The site on this DUF4440 domain-containing protein asks a binder to pair with exposed carboxylates while also covering the small nonpolar patch beside them. A helical stretch supplies both kinds of chemistry, and neighboring strands add a mostly polar edge.

Target sequence: MTLPDTLSTSEIDELEDRRYAAMVDADLDALEELLSDDVRYAHSNASVDSKASYLELLRNGTLVYHNLEHTTEAVVSRPGVVIVGGTMSGSIHMNGAAKTLNSRVAAVWVAEGERWRLLAFQPTPLPS

Starting binder, a 90-residue minibinder: SKSKYEALIAKVEKEVEALEEVYYAYSKEYQRARYKIKAYKRGDKDISEEEFEEAEIKAEELAKKVAKWKAKVDAKQAELEILEELKALS

Computed backbone of the complex, before any changes:
Amino acid sequence: MTLPDTLSTSEIDELEDRRYAAMVDADLDALEELLSDDVRYAHSNASVDSKASYLELLRNGTLVYHNLEHTTEAVVSRPGVVIVGGTMSGSIHMNGAAKTLNSRVAAVWVAEGERWRLLAFQPTPLPS
Amino acid sequence: SKSKYEALIAKVEKEVEALEEVYYAYSKEYQRARYKIKAYKRGDKDISEEEFEEAEIKAEELAKKVAKWKAKVDAKQAELEILEELKALS
């Protein structure tokens, strides 16, 4: 077992940038590496996907991210766990319908073996 | 009449979709350029200074394209909203 680690601010920013880029690119190989097999991925409409069902939405075009902006407002770190609080906004298509995202989000990253993976994602839509 | 507005709405919807496709394409390229700039500034050794400088030039040009096409989409969407209101009142 390797030493318990946390992520530096730079490493957290890299992981988050890589995940959002992979979402917009529909880069399923990158997302396969970045998502925990146990991920709980919540959406702004309160639906929840597993890793497999989330990746299928991207693979079959049900969910398309056209652009995403994200910020990091706070980071809470513990051995093997990092919680990123921030915002996410952008334009998507879901089931062929155009939608705009604008949410405050929590992302939970965990150390799994030799890499860090997203274990949970929870948006809360911001008031319009 | 409602059938007149339905035909106009369908036409404008297709125009919105065509404009959105261009806007989304530029937005995606803009995000890719910004990602490279951010990675370089963070110290990613896989990105050369030349690649960073090229990404900065590209991002500046793409920001203009994104703004231009976003404005086109917004204007066409406003036309659609007016037509839908007129249909609802007819």

All structures and outcomes here are computational predictions, and none comes from an assay.

The binder starts with its first helix against the site. Its Y24 rests on target H66 and H93, S27 touches N67, and Q31 hydrogen-bonds to the backbone of L68. Binder K28 lies against target V24, and Y35 against D17 and A21. Salt bridges link binder R32 to target D25, R34 to E69, and both K38 and R42 to D17. Every mutation is in the binder, and each round is compared with the working design, the best so far.

## Round 1

Y24T + Q31F + R34Y ranks lower than the start. No reliable pose emerges, so the new contacts are unknown. The mutations remove the ring against target H66 and H93, the amide bonded to L68, and the charge paired with E69. Any of these losses could matter.

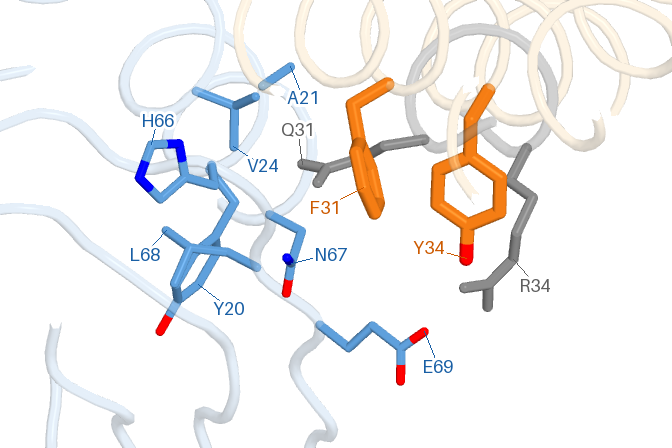
Q31F and R34Y near target V24, L68 and E69, with old side chains gray, new ones orange and target residues blue. In every panel, a dashed line is a polar contact in that particular model; only those that persist from model to model count as bonds in the text.

## Round 2

With E6D + Q31M + R32H, predicted binding is stronger, and this becomes the working design. M31 trades the hydrogen bond to target L68 for packing against A21 and V24, a plausible fit for a flexible, nonpolar side chain. H32 holds target D25 by a hydrogen bond in place of the salt bridge, and position 6 has no stable contact before or after. The individual contributions cannot be separated.

In this model, binder Y24 lies on target H66 and S91, Y23 hydrogen-bonds to N67 and Y35 to H70, and K38 and R42 each pair with both D13 and D17.

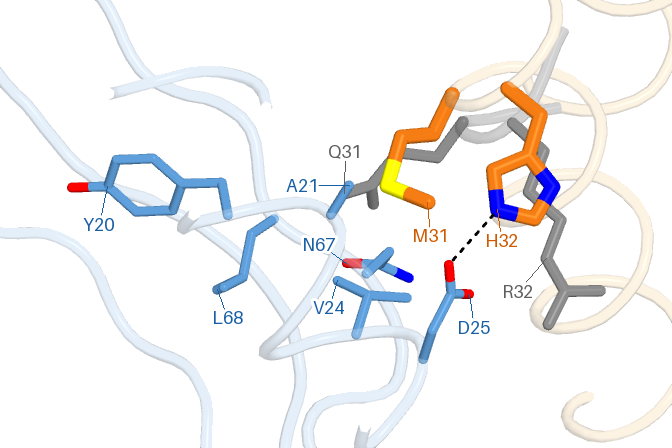
Q31M and R32H beside target A21, V24, D25 and L68.

## Round 3

Y24W + R34K + R42Q comes out far behind in the prediction. W24 adds target H93 to its neighbors, but the shorter K34 only grazes E69. Neutral Q42 loses the salt bridges to target D13 and D17 and touches just S10. The lost charge pairing probably outweighs anything the larger ring offers.

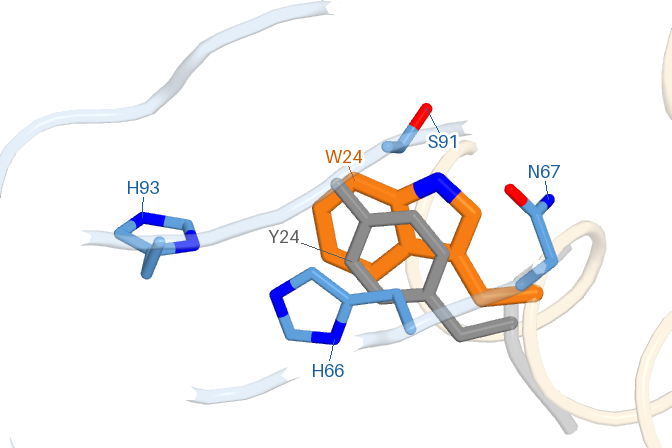
Y24W among target H66, N67, S91 and H93.

## Round 4

Y24T + Y35R + K38H ranks much lower, and the binder cannot be placed with confidence. Threonine lacks the broad face that covered target H66 and S91, arginine brings a charge next to nonpolar A21, and mostly neutral histidine is a poor substitute for the lysine paired with D13 and D17.

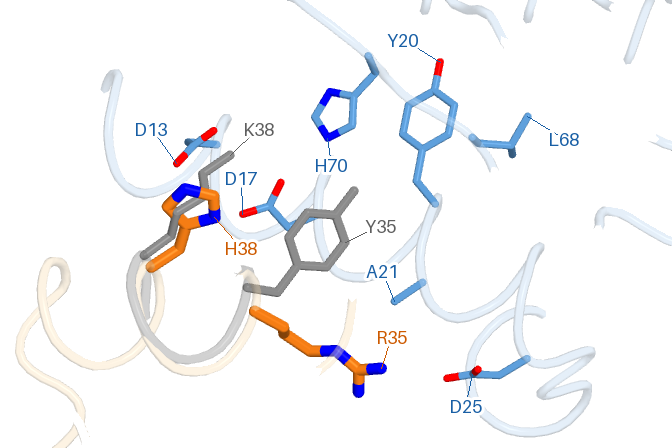
Y35R and K38H laid onto the earlier pose, near target D13, D17, A21 and H70.

## Round 5

Predicted binding is much weaker with Y24Q + H32Q + Y35N. The pose is uncertain. Glutamine could in principle still hydrogen-bond to target D25, so the likelier cost is replacing the rings on H66 and A21 with smaller, polar amides.

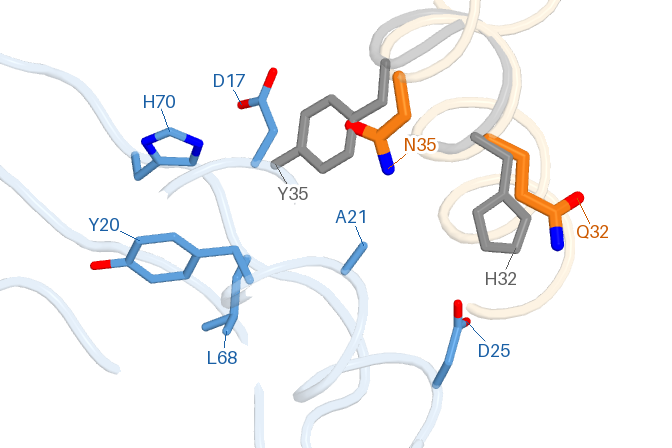
Y35N and H32Q laid onto the earlier pose, near target D17, A21, D25 and H70.

## Round 6

Y23K + K28L + K38P sharply reduces predicted binding and leaves no dependable pose. Binder Y23 had hydrogen-bonded to target N67, and K28 had leaned on V24, a role leucine might fill. Proline is the main suspect, since it removes the charge facing D13 and D17 and tends to break helices.

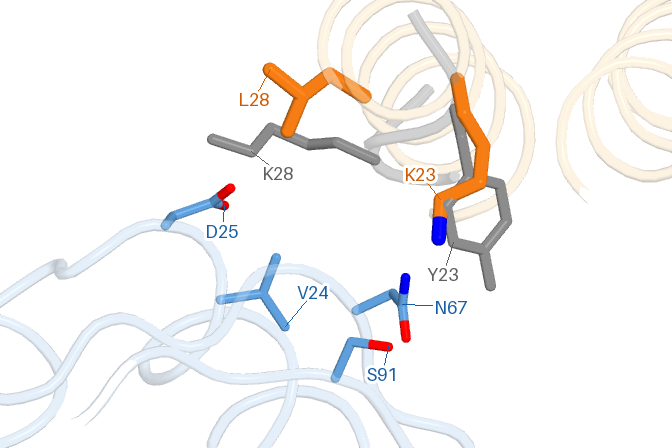
K28L and Y23K laid onto the earlier pose, near target V24, D25 and N67.

## Round 7

Under Y23E + H32R + Y35R, the modelled interface deteriorates badly, with no settled placement. R32 restores a residue that paired with target D25 at the start, which points toward the other mutations. These put charges where tyrosines met target N67 and A21, suggesting that an acidic surface does not welcome arginine everywhere.

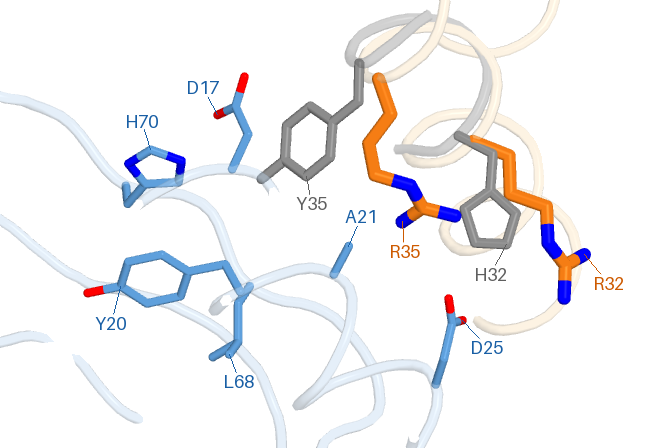
Y35R and H32R laid onto the earlier pose, near target D17, A21, D25 and H70.

## Round 8

Y30S + Y35I + D44N comes out ahead in the prediction and is carried forward as the working design. I35 stays against target D17 but gives up the tyrosine's contact with A21 and its hydrogen bond to H70. Binder M31 now also reaches target Y20, while K38 keeps only its salt bridge to D17.

A more compact residue at 35 may let the helix settle closer around M31. Position 30 and loop position 44 make no lasting contact, but indirect effects are possible, including the removal of a negative charge near an acidic target.

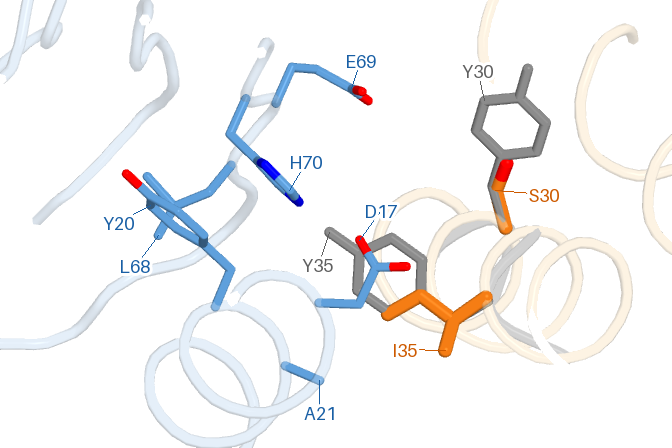
Y35I and Y30S with target D17, Y20, A21, E69 and H70.

## Round 9

I35V + R42Y + E81A ranks far lower than the new working design. V35 still touches target D17, as K38 now does too, and position 81 on the second helix is clear of the target. Y42 preserves the packing on target S10, D13 and E14, but offers only a hydrogen bond to D13 where arginine formed salt bridges to D13 and D17. Packing alone seems not to replace that charge.

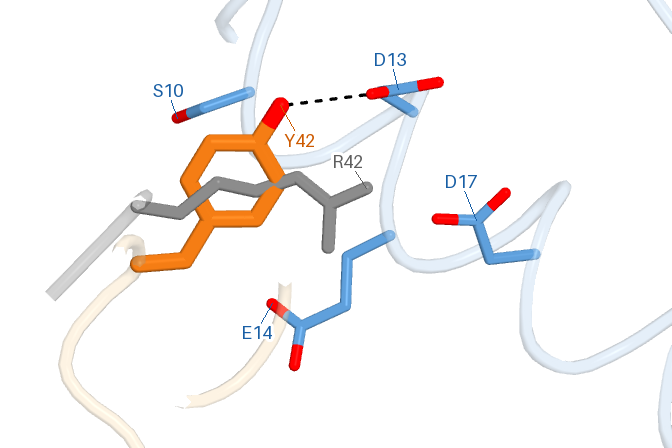
R42Y against target S10, D13, E14 and D17.

## Round 10

For R34Y + K38Q + R42E, predicted binding is greatly reduced. No trustworthy pose remains. The binder loses the positive partners of target E69, D13 and D17, and E42 would probably be repelled by the carboxylates that arginine engaged.

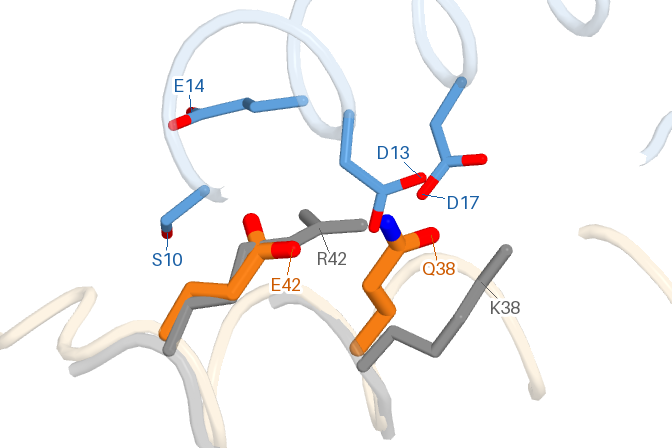
R42E and K38Q laid onto the earlier pose, near target D13, E14 and D17.

## Round 11

M31Q + R34E + F52A falls far behind in the prediction. Q31 touches only target V24, where methionine also covered Y20 and A21, although binder I35 picks up A21. E34 loses hold of target E69, as expected of like charges. F52 has no steady target contact, but trimming it could loosen the binder's own fold.

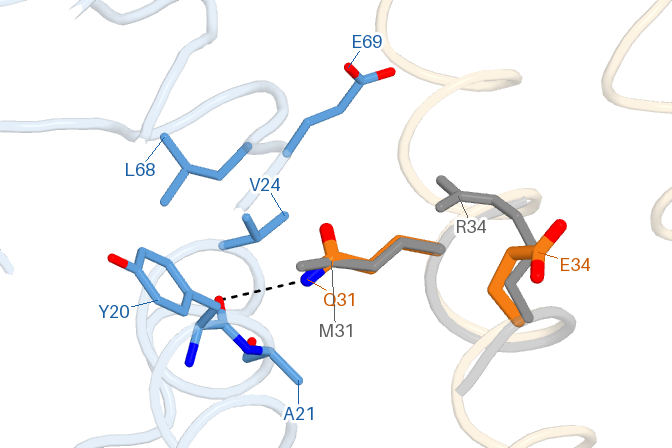
M31Q and R34E near target Y20, A21, V24 and E69.

## Round 12

S27D + K28E + R34S makes predicted binding much weaker, with the pose unresolved. Binder S27 had fitted against target N67 and hydrogen-bonded to it, K28 had touched V24, and R34 had paired with E69. Adding acids while removing bases likely sets the helix against the target's negative charge.

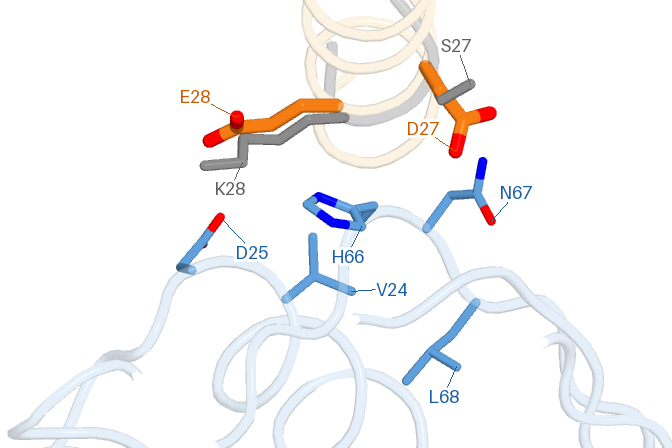
K28E and S27D laid onto the earlier pose, near target V24, D25 and N67.

## Round 13

R34K + K38R + R42K ranks much lower. R38 maintains the salt bridge to target D17, but K34 hardly reaches E69, and K42 keeps S10 and its salt bridge to D13 while losing E14 and D17. Binder Y23 also loses its bond to target N67. Since every charge is preserved, arginine's reach and broad hydrogen-bonding group appear to matter at 34, 42 or both.

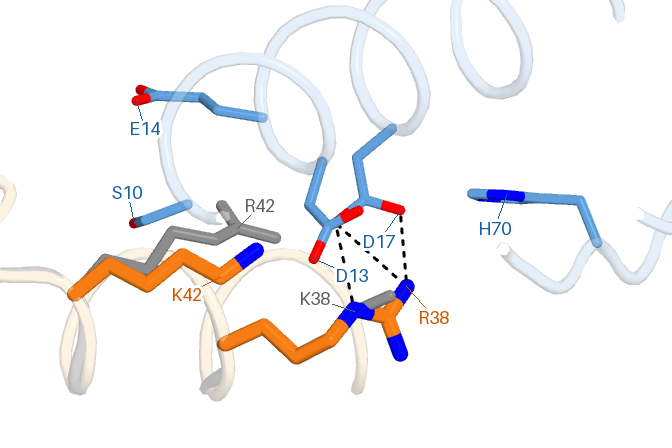
R42K and K38R beside target S10, D13, E14 and D17.

## Round 14

The modelled interface deteriorates severely with M31R + R34Y + R42W, which yields no convincing pose. A charge replaces the methionine on target Y20, A21 and V24, and neutral rings replace the arginines facing E69, D13 and D17. Both surfaces would thus meet less suitable chemistry.

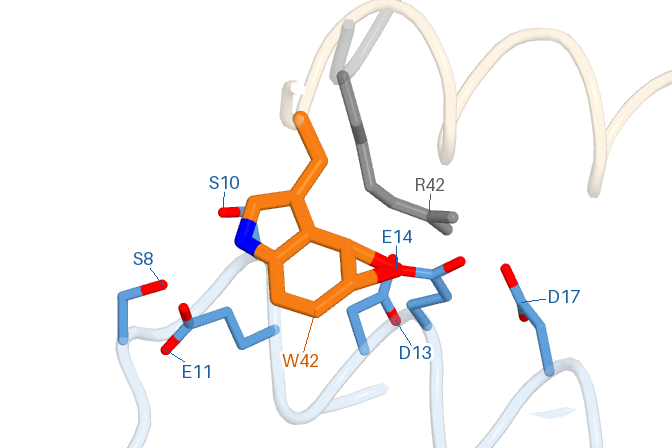
R42W near target S10, D13, E14 and D17.

## Round 15

Y24T + R34Y + R42A comes out a long way behind in the prediction, without a well-defined complex. It removes the ring on target H66 and S91, the partner of E69, and the side chain spanning S10 to D17. These losses run the length of the interface and cannot be weighed separately.

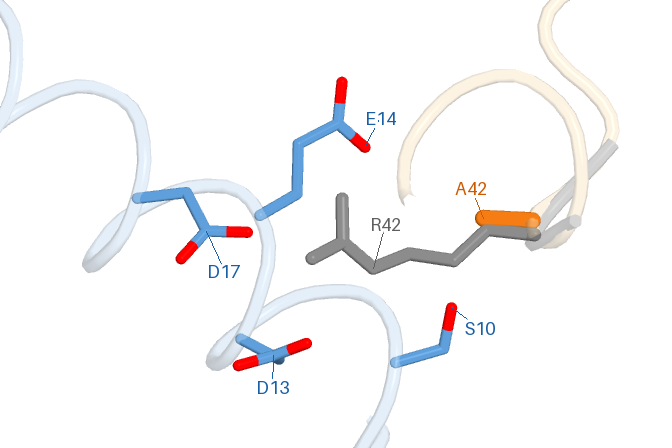
R42A laid onto the earlier pose, near target S10, D13, E14 and D17.

## Round 16

With I35L + R42Y + I57V, predicted binding is weaker. L35 stays on target D17, and position 57 remains out of contact. Y42 touches S10 and hydrogen-bonds to D13, without arginine's salt bridges. Binder K38 regains its pairing with target D13 and its packing on D17, but Y23 loses N67 and M31 loses Y20. K38 may partly compensate, though the contacts do not clearly explain why the drop is smaller than in round 9.

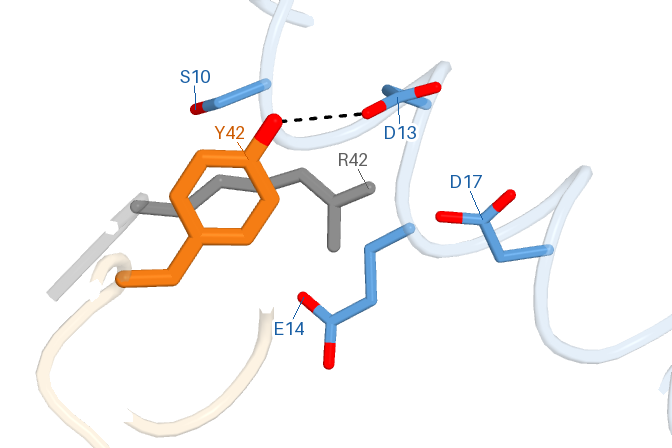
R42Y facing target S10, D13, E14 and D17.

## Round 17

M31A + R34H + R42F ranks far lower, and its placement is unreliable. Alanine is probably too short to cover target Y20, A21 and V24. Histidine is a doubtful partner for E69, and phenylalanine offers D13 and D17 neither charge nor hydrogen bonds.

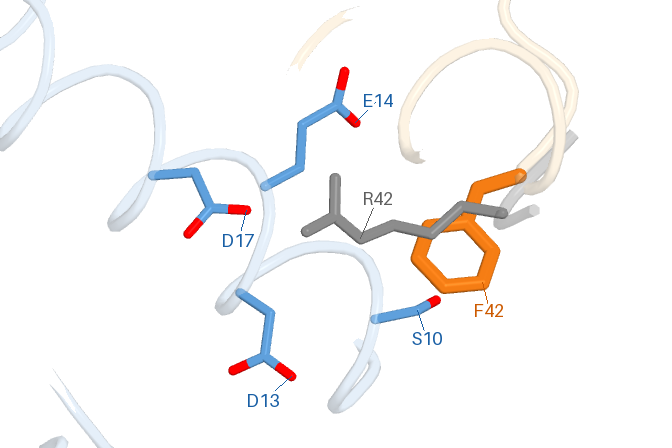
R42F near target S10, D13, E14 and D17.

## Round 18

Predicted binding is reduced with Y24W + M31Q + Q77E. W24 covers the same target H66 and S91 as tyrosine, and position 77 makes no steady contact. Q31 retains only target A21, losing Y20 and V24. As in round 11, glutamine covers less of this patch than methionine, which may account for the decline.

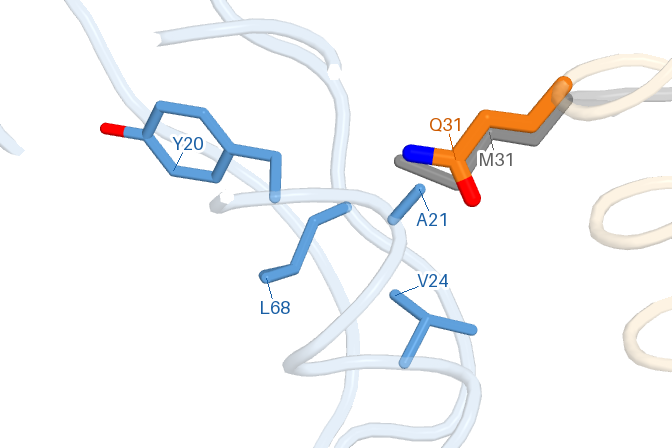
M31Q beside target Y20, A21, V24 and L68.

## Round 19

M31I + K38E + R42L leaves predicted binding far weaker and the pose undetermined. Isoleucine keeps position 31 nonpolar, though with less reach. E38 would confront target D17 with a like charge, and L42 cannot form salt bridges to D13 or D17, so this round says little about isoleucine itself.

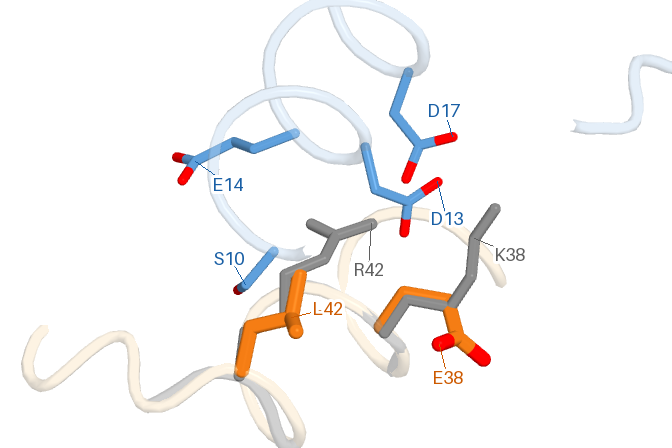
R42L and K38E laid onto the earlier pose, near target D13, E14 and D17.

## The resulting design

The best design is the one from round 8, carrying E6D + Y30S + Q31M + R32H + Y35I + D44N. It ranks far higher than the start, and its interface is predicted with confidence.

Final sequence: SKSKYDALIAKVEKEVEALEEVYYAYSKESMHARIKIKAYKRGNKDISEEEFEEAEIKAEELAKKVAKWKAKVDAKQAELEILEELKALS

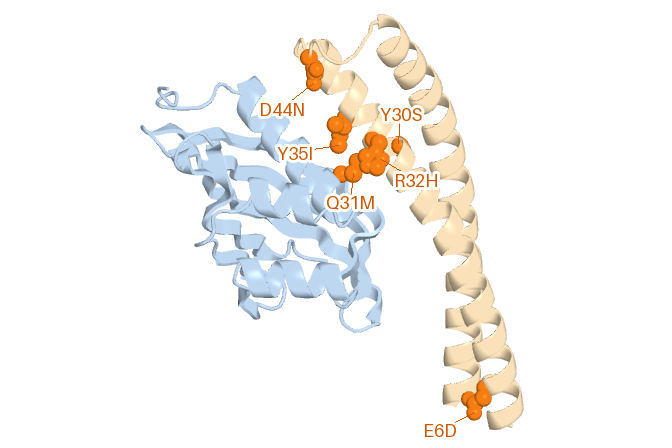
The whole final complex, with the target pale blue, the binder pale orange and side chains that differ from the start as orange spheres.

## What the target wants

The predictions favor a helix with a nonpolar center and well-placed positive charges. Because mutations always came in groups, each preference is an inference.

At the center, they favor methionine at binder position 31, spread over target Y20, A21 and V24, with isoleucine at 35 against D17. Alongside, K28 touches target V24 and H32 hydrogen-bonds to D25.

For the acids, they favor arginine at binder 42 for target D13 and D17, a positive side chain at 38 for D17, and arginine at 34 for E69. Every variant that replaces R34 or R42 ranks lower, even with lysine. Along the strands, the favored arrangement has tyrosine at binder 24 on target H66 and S91, with Y23 and S27 hydrogen-bonding to N67.

The predictions argue against acidic residues on the contact face, proline within this helix, small polar residues at 24, and polar or charged residues at 31 and 35.